User: A phenylalanine sits among the helices of a site on gamma-carboxymuconolactone decarboxylase, and I have a 72-residue minibinder designed to cover it.

The target is: MRMLEEFFPEFTQKLDEIDQLYAEKRMIDEKTYQFICFALSIKARSKPCVLKHFKGALEAGATVKELSYIFALVMREAAGADDCWTHDVIGDWKEILKGNIFCSCEK

The starting binder is: GPEKEAAFDAEMQVLLDLQEEFFDYNDAAREAYAQASGEDLEALRAEVRATQAGMFDDFMDIFDRLDEIVNS

Predicted starting complex, target first:
Amino acid sequence: MRMLEEFFPEFTQKLDEIDQLYAEKRMIDEKTYQFICFALSIKARSKPCVLKHFKGALEAGATVKELSYIFALVMREAAGADDCWTHDVIGDWKEILKGNIFCSCEK
Amino acid sequence: GPEKEAAFDAEMQVLLDLQEEFFDYNDAAREAYAQASGEDLEALRAEVRATQAGMFDDFMDIFDRLDEIVNS
């Protein structure tokens, strides 16, 4: 981002316009927005963004327990490139259709 | 206050460092999975799952400490 500001300020302006559009057309509340950004920052492996959105979620009324839940979910999805619980859930498609996806911590 | 803020920053750094270790471990595990087969793959899966489970426990301990700091 700082290199873009120095060498390609037009790019930074376009990013700012996108951010403004999201603020104008906000479809989710601030707490939910911060949760999604928190989860994406973990997946992106961006330590500064994880800290930023942790704090942003707290400011928006989130609890540390809610943040721990989201963190654990993201880290579990990241844990097994080929053997995560998501693969076991997909293989049990009848349970998914019955809405039992949250019961599917496969052994 | 300043003591609470320092405690939060310190514990958050512990979280972020363990997160990095977890991703590094997952990257190594993915490489190992690609090279393993048969019973070696089954043993590797068991070892990786046990290691990841231990790291999840550590994450939860960190979050418990963060919860205490935030609500102190």

How do they fit together?

Expert: All structures and outcomes here are computed predictions, untested by experiment. That phenylalanine, target Phe71, meets binder Leu15 and Gln19 on the first helix and Phe59 and Phe63 on the second. Target Leu51, Phe54 and Met75 extend the nonpolar surface, while target Arg45, Lys47, Lys65 and Asp83 form salt bridges with the binder. Each design is compared with the parent sequence, meaning the best one so far.

User: Identify the impact of Glu20→Asp on the binding strength of this binder.

Expert: Predicted binding strength is essentially unaffected. Binder Glu20, on the first helix, rests against target Lys47 and forms a salt bridge with it. Aspartate is one carbon shorter but does both too, so the extra reach appears unnecessary. The parent sequence stays.

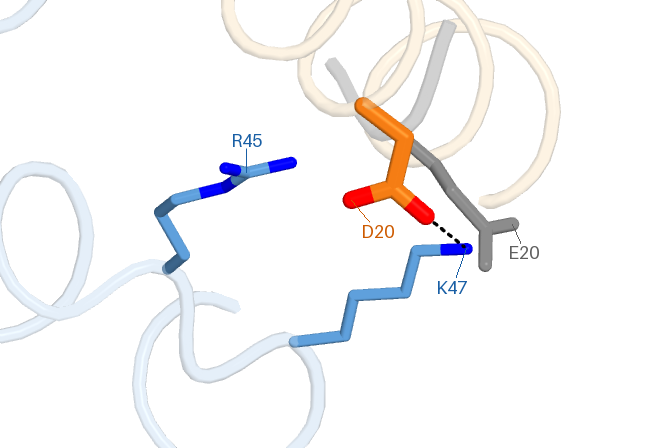
Glu20→Asp beside target Arg45 and Lys47, with the old side chain gray, the new one orange and target residues blue. Only one of the repeated predictions is pictured each time, with dashes for its possible hydrogen bonds; the text follows the consensus of the predictions, so the two can differ.

User: Would you expect Asp17→Gly/Arg30→Val to destabilise the complex?

Expert: No, its predicted stability stays about the same. On the binder's first helix, Gly17 gives up a salt bridge to target Lys47, while Val30 settles against target Asp82 and Trp85, where arginine has no lasting contact. Elsewhere, binder Phe8 reaches target Leu58, and binder Asp67 loses its bridge to target Lys65. Gains and losses may cancel, or each may matter little. Neither replacement is kept.

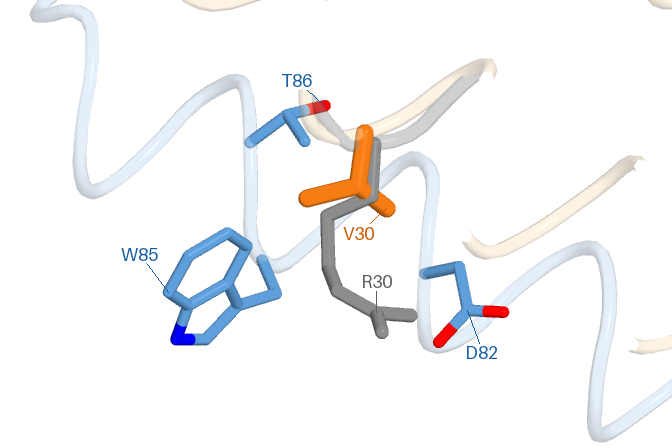
Arg30→Val near target Asp82, Trp85 and Thr86, with the old binder overlaid on the new pose.

User: Should I expect Asp9→Glu to boost binding?

Expert: No, expect no real change. Binder Asp9, early in the first helix, only grazes target Lys55, and the longer glutamate reaches it to form a salt bridge. Water competes for charged groups, which may explain why the pairing earns so little. Asp9 stays.

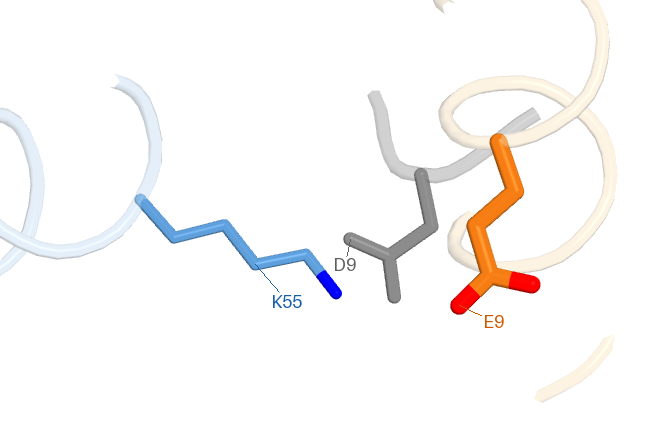
Asp9→Glu beside target Lys55.

User: I need a binder at least as good as the parent sequence. Does Phe8→Tyr clear that bar?

Expert: Yes, it is predicted to match it, though it is not carried forward. Binder Phe8 lies against target Phe54 and Lys55, whereas tyrosine lies against Phe54 and Leu58. Other contacts shift, including binder Leu66 leaving target Phe54, but either aromatic ring seems to serve here.

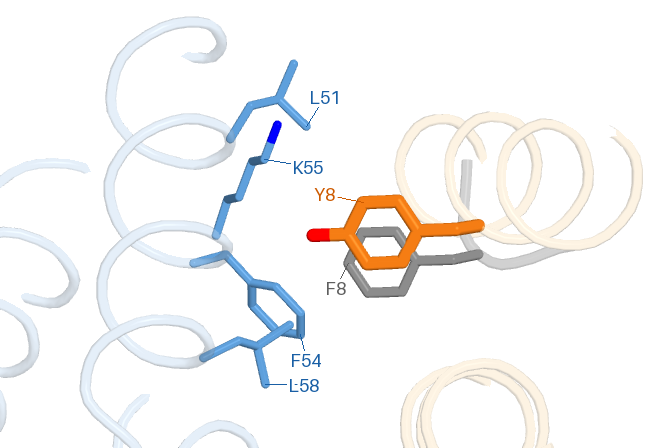
Phe8→Tyr among target Leu51, Phe54, Lys55 and Leu58.

User: Before I put Tyr33→Arg on the order sheet, does it hurt binding?

Expert: No, it is modelled as essentially neutral. Binder Tyr33 leans on target Asp82. Arginine offers a complementary charge but hardly reaches that residue, and the salt bridges from binder Arg49 to target Asp83 and binder Asp67 to target Lys65 disappear. The parent sequence keeps Tyr33.

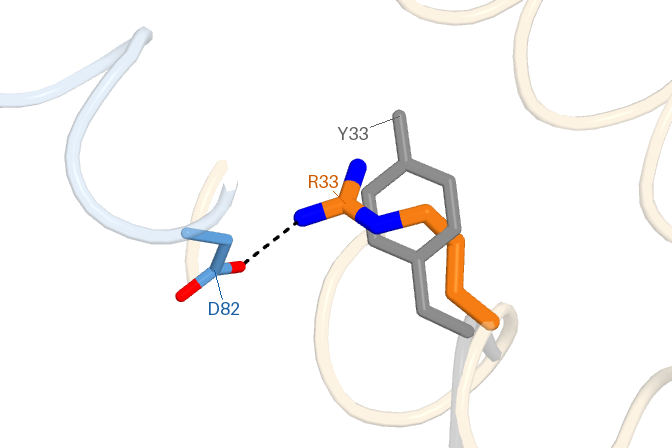
Tyr33→Arg near target Asp82, with the old binder overlaid on the new pose.

User: What does Met12→Glu do to affinity for the target?

Expert: It sharply reduces predicted affinity. Binder Met12, on the first helix, nestles against target Leu51 and Phe54. With glutamate there is no reliable bound arrangement, so its contacts cannot be described. The likely cause is the cost of stripping water from a charge to place it against nonpolar side chains. Met12 stays.

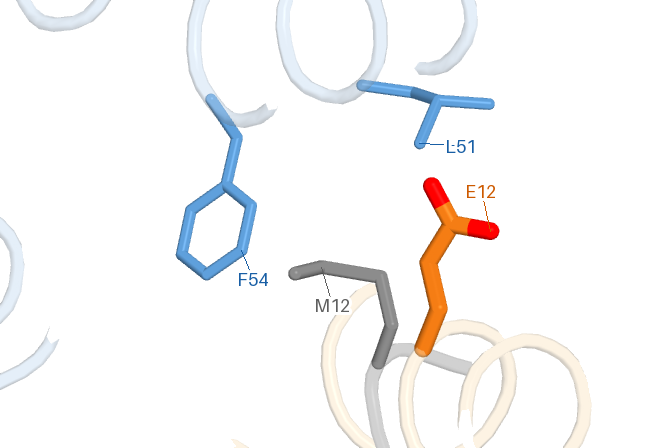
Met12→Glu with target Leu51 and Phe54.

User: Identify the impact of Gln52→His on binding strength.

Expert: Predicted binding strength increases. Binder Gln52, on the second helix, touches target Ala79, as does histidine, and binder Tyr33 gains contact with target Trp85. A flat, less flexible ring may cover the small alanine better, although such similar contacts do not fully explain the gain. This design becomes the parent sequence.

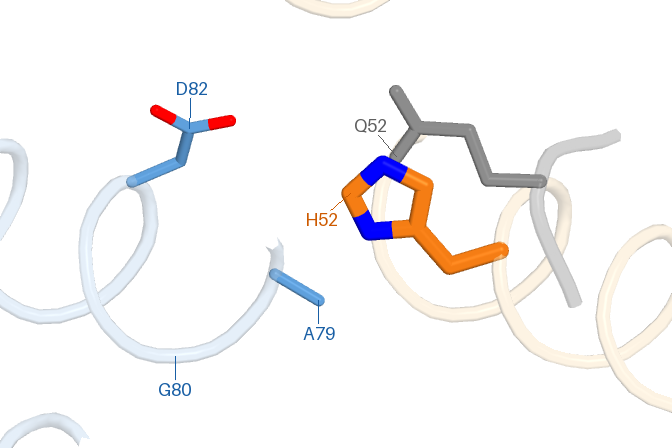
Gln52→His beside target Ala79, Gly80 and Asp82.

User: Would you expect Arg45→Trp in the binder to destabilise the complex?

Expert: Yes, the complex is predicted to be less stable. Binder Arg45, on the second helix, forms a salt bridge with target Asp83. Tryptophan touches the same aspartate and donates a hydrogen bond, but a bulky neutral ring may suit this acidic spot less well than a flexible positive side chain. The arginine stays.

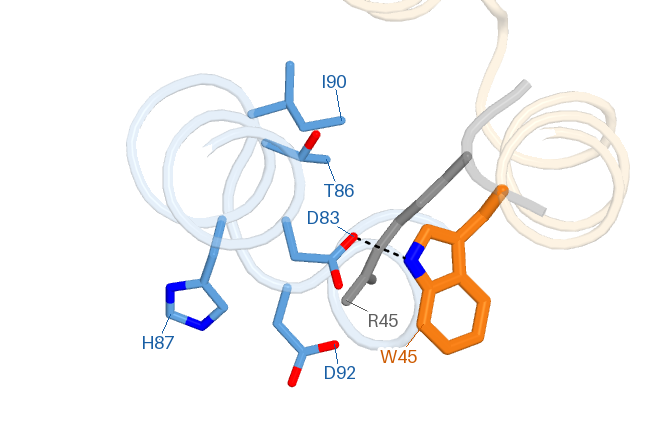
Binder Arg45→Trp near target Asp83, Thr86, His87 and Ile90.

User: Should I expect a boost from Arg49→His?

Expert: No, expect about the same binding. Binder Arg49, a turn further along the second helix, also pairs with target Asp83, while the shorter histidine only brushes it. This bridge appears dispensable, perhaps because binder Arg45 already partners the aspartate. The parent sequence is unchanged.

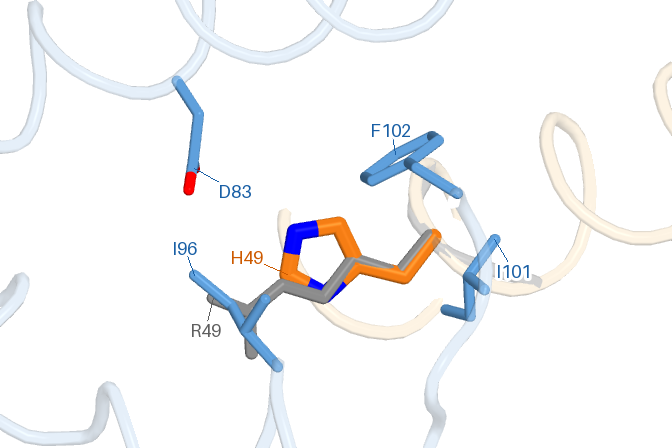
Arg49→His with target Asp83, Ile96, Ile101 and Phe102, the old binder overlaid on the new pose.

User: Is Phe23→Tyr/Phe63→Val at least as good as the parent sequence?

Expert: No, it is predicted to fall far short. Binder Phe23, on the first helix, contacts target Ile42, Arg45 and Met75, and binder Phe63, on the second, fits among target Phe54, Leu67, Ser68 and Phe71. The new design has no dependable placement on the target. Valine may leave a cavity, and the tyrosine hydroxyl may be hard to accommodate, but their effects cannot be separated. Both phenylalanines stay.

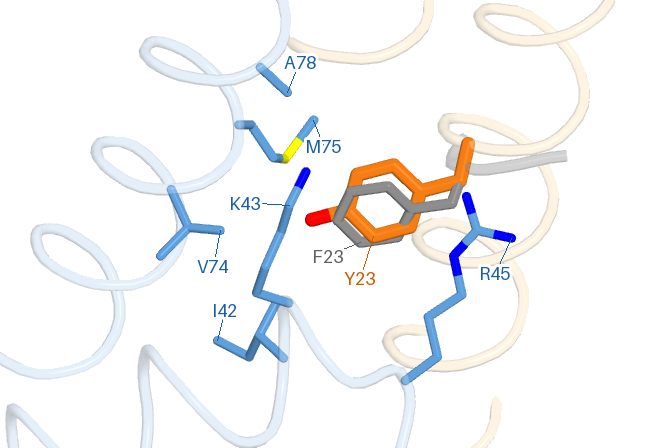
Phe23→Tyr among target Ile42, Lys43, Arg45 and Met75.

User: Before I order Glu20→Asp/Phe59→Gln, tell me: does it hurt binding?

Expert: No, it is predicted to help. Binder Phe59, on the second helix, rests on target Phe71 and Met75. Glutamine keeps those contacts, adds target Ala72 and hydrogen bonds to both the side chain and backbone of target Ser68. Binder Asp20 retains the bridge to target Lys47 and adds a salt bridge and a backbone hydrogen bond with target Arg45.

Glu20→Asp alone is neutral in the starting binder, which hints at a role for Gln59, but the aspartate makes new contacts here, so the gain belongs to the pair. Both join His52 in the parent sequence.

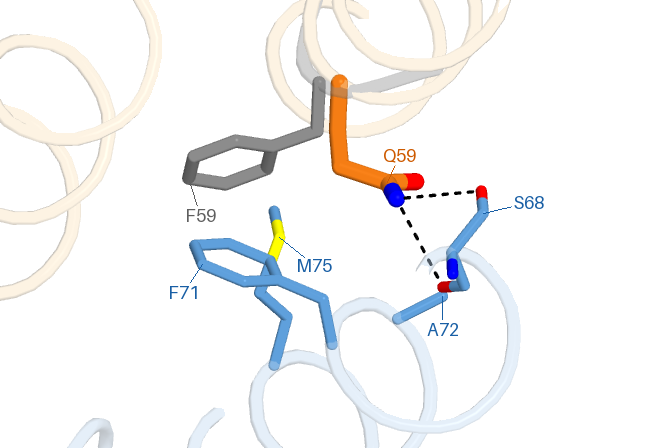
Phe59→Gln among target Ser68, Phe71, Ala72 and Met75.

User: What does Phe23→Gly do to affinity?

Expert: It reduces computed affinity. In this parent sequence, binder Phe23 lies against target Ile42, Lys43 and Arg45, whereas glycine scarcely meets that arginine. Farther away, the binder's own Arg45 loses its bridge to target Asp83. Removing the ring probably costs packing, and glycine may also loosen the helix. Phe23 stays.

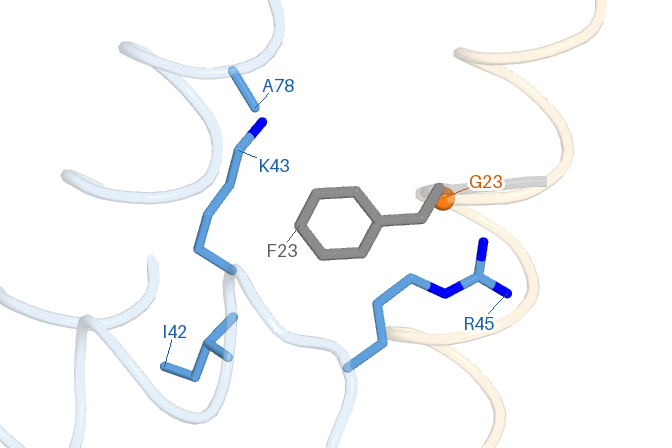
Phe23→Gly beside target Ile42, Lys43, Arg45 and Ala78.

User: What is the impact of Gln19→Met on binding strength?

Expert: Modelled binding strength increases. Binder Gln19, midway along the first helix, touches target Ile42 in the parent sequence. Methionine keeps that contact and extends to target Arg45, Lys47, Val50 and Phe71. A flexible nonpolar chain probably suits this pocket better than an amide, since even arginine and lysine offer hydrocarbon stems to pack against. Met19 enters the parent sequence.

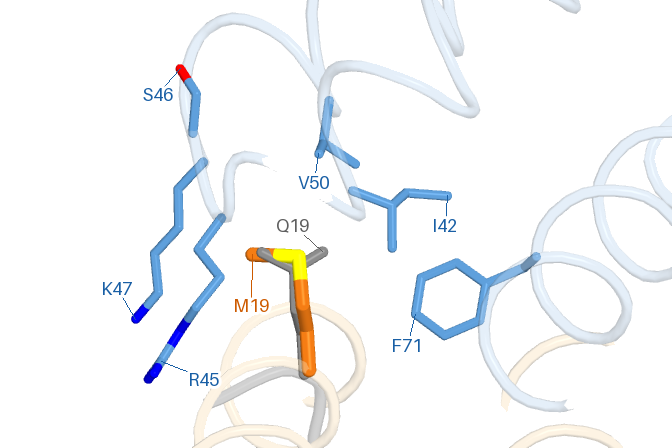
Gln19→Met among target Ile42, Arg45, Lys47, Val50 and Phe71.

User: Would you expect Arg49→Asn to destabilise the complex?

Expert: No, stability is expected to stay about level. Binder Asn49 loses arginine's bridge to target Asp83 and finds no consistent partner, while binder Asn26 gains a hydrogen bond to target Asp82. As with histidine, position 49 seems to manage without its salt bridge. The replacement is not kept.

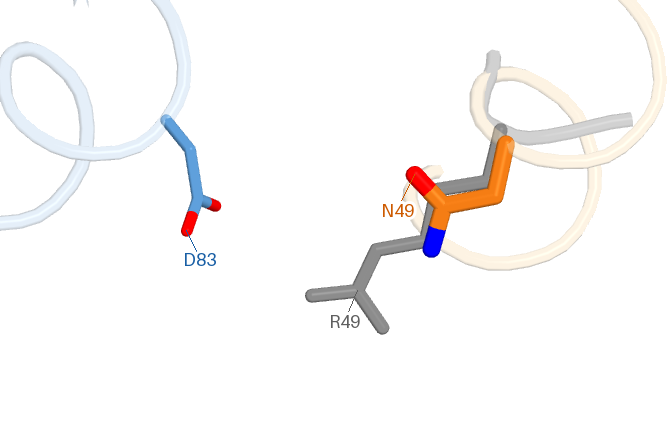
Arg49→Asn near target Asp83.

User: Should I expect Tyr33→Lys to strengthen binding?

Expert: No, the prediction is about the same. Binder Tyr33, late in the first helix, now rests on target Thr86, and lysine trades that for a salt bridge with target Asp83. Tyrosine, arginine and lysine all fare similarly, suggesting a tolerant position. Tyr33 stays.

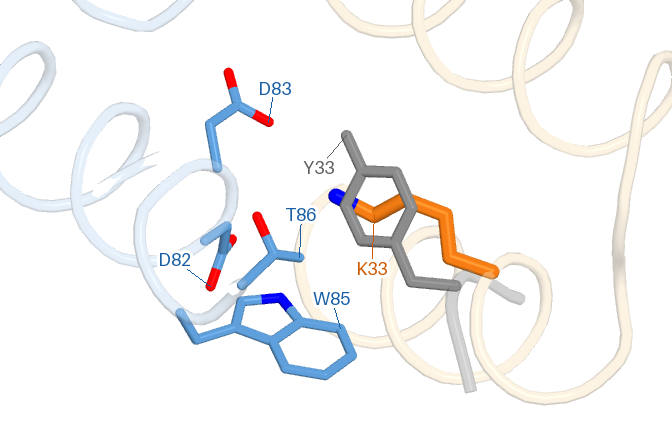
Tyr33→Lys near target Asp82, Asp83, Trp85 and Thr86.

User: I still need to match the parent sequence. Does Asp67→Ile clear that bar?

Expert: No, its predicted binding falls short. Binder Asp67, near the end of the second helix, touches target Val64, and isoleucine touches both Val64 and Lys65. However, binder Met19 loses target Phe71, and binder Val70 loses target Leu58. The branched side chain may shift how the binder sits, or an acid may be preferable beside the lysine. Asp67 stays.

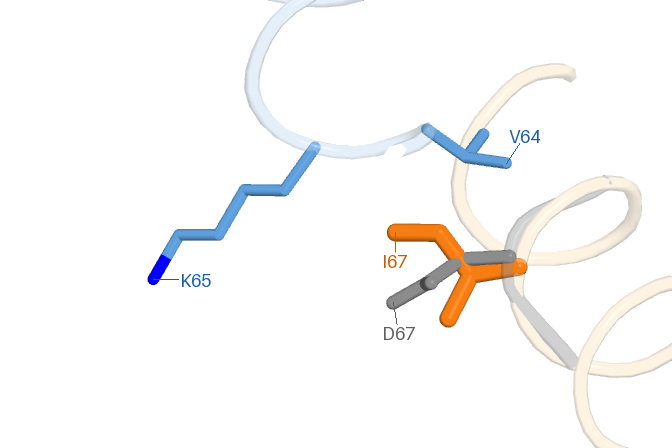
Asp67→Ile beside target Val64 and Lys65.

User: Before Asp17→Pro/Gln59→Met goes on the order sheet, does it hurt binding?

Expert: Yes, predicted binding suffers. Binder Pro17 loses aspartate's salt bridge and only skims target Lys47. Binder Met59 keeps target Phe71 but loses glutamine's hydrogen bonds to target Ser68 and its contacts with Ala72 and Met75. Proline may distort the first helix, and the missing hydrogen bonds may matter too, but neither replacement is tested alone. Neither is kept.

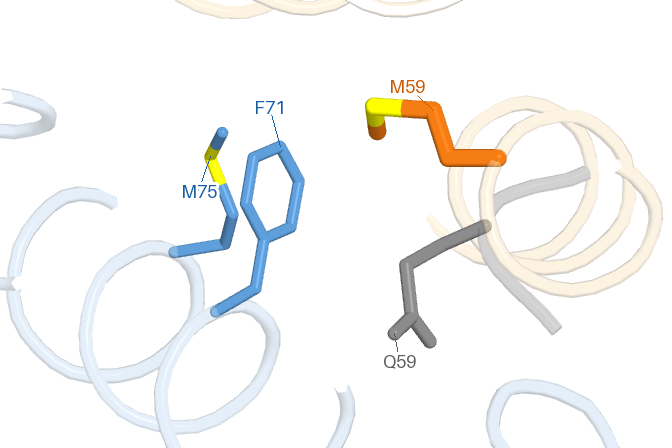
Gln59→Met beside target Phe71 and Met75, with the old binder overlaid on the new pose.

User: Which design comes out best overall?

Expert: The one carrying Gln19→Met/Glu20→Asp/Gln52→His/Phe59→Gln. It is predicted to be far better than the starting binder, and its interface is modelled with confidence.

Its sequence is: GPEKEAAFDAEMQVLLDLMDEFFDYNDAAREAYAQASGEDLEALRAEVRATHAGMFDDQMDIFDRLDEIVNS

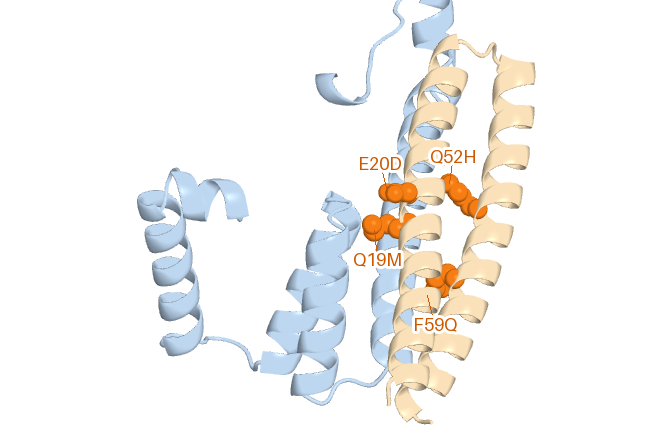
The whole final complex, with the target pale blue, the binder pale orange and side chains that differ from the start as orange spheres.

User: What does this target want from a binder?

Expert: The predictions favor a nonpolar core spread over two helices. On the binder's first helix, that means an aromatic ring at position 8 and methionine at 12 against target Leu51 and Phe54, methionine at 19 reaching target Ile42, Val50 and Phe71, and phenylalanine at 23 against target Ile42, Lys43 and Arg45. On the second, histidine is favored at 52, over target Ala79. Binder Phe56 and Phe63 complete the core, though neither is tested alone.

Polar residues are favored at particular spots. Binder Gln59, bonded to target Ser68, does well together with binder Asp20, paired with target Arg45 and Lys47. Arginine is preferred to tryptophan at binder position 45, which contacts target Thr86 in the final design, and aspartate to isoleucine at 67. Adding or removing salt bridges at binder positions 9, 33 and 49 makes little difference.

The predictions argue against an acid at binder position 12 and against stripping away the side chain at 23. With less certainty, because these replacements come in pairs, they also favor avoiding tyrosine at 23, valine at 63, proline at 17 and methionine at 59.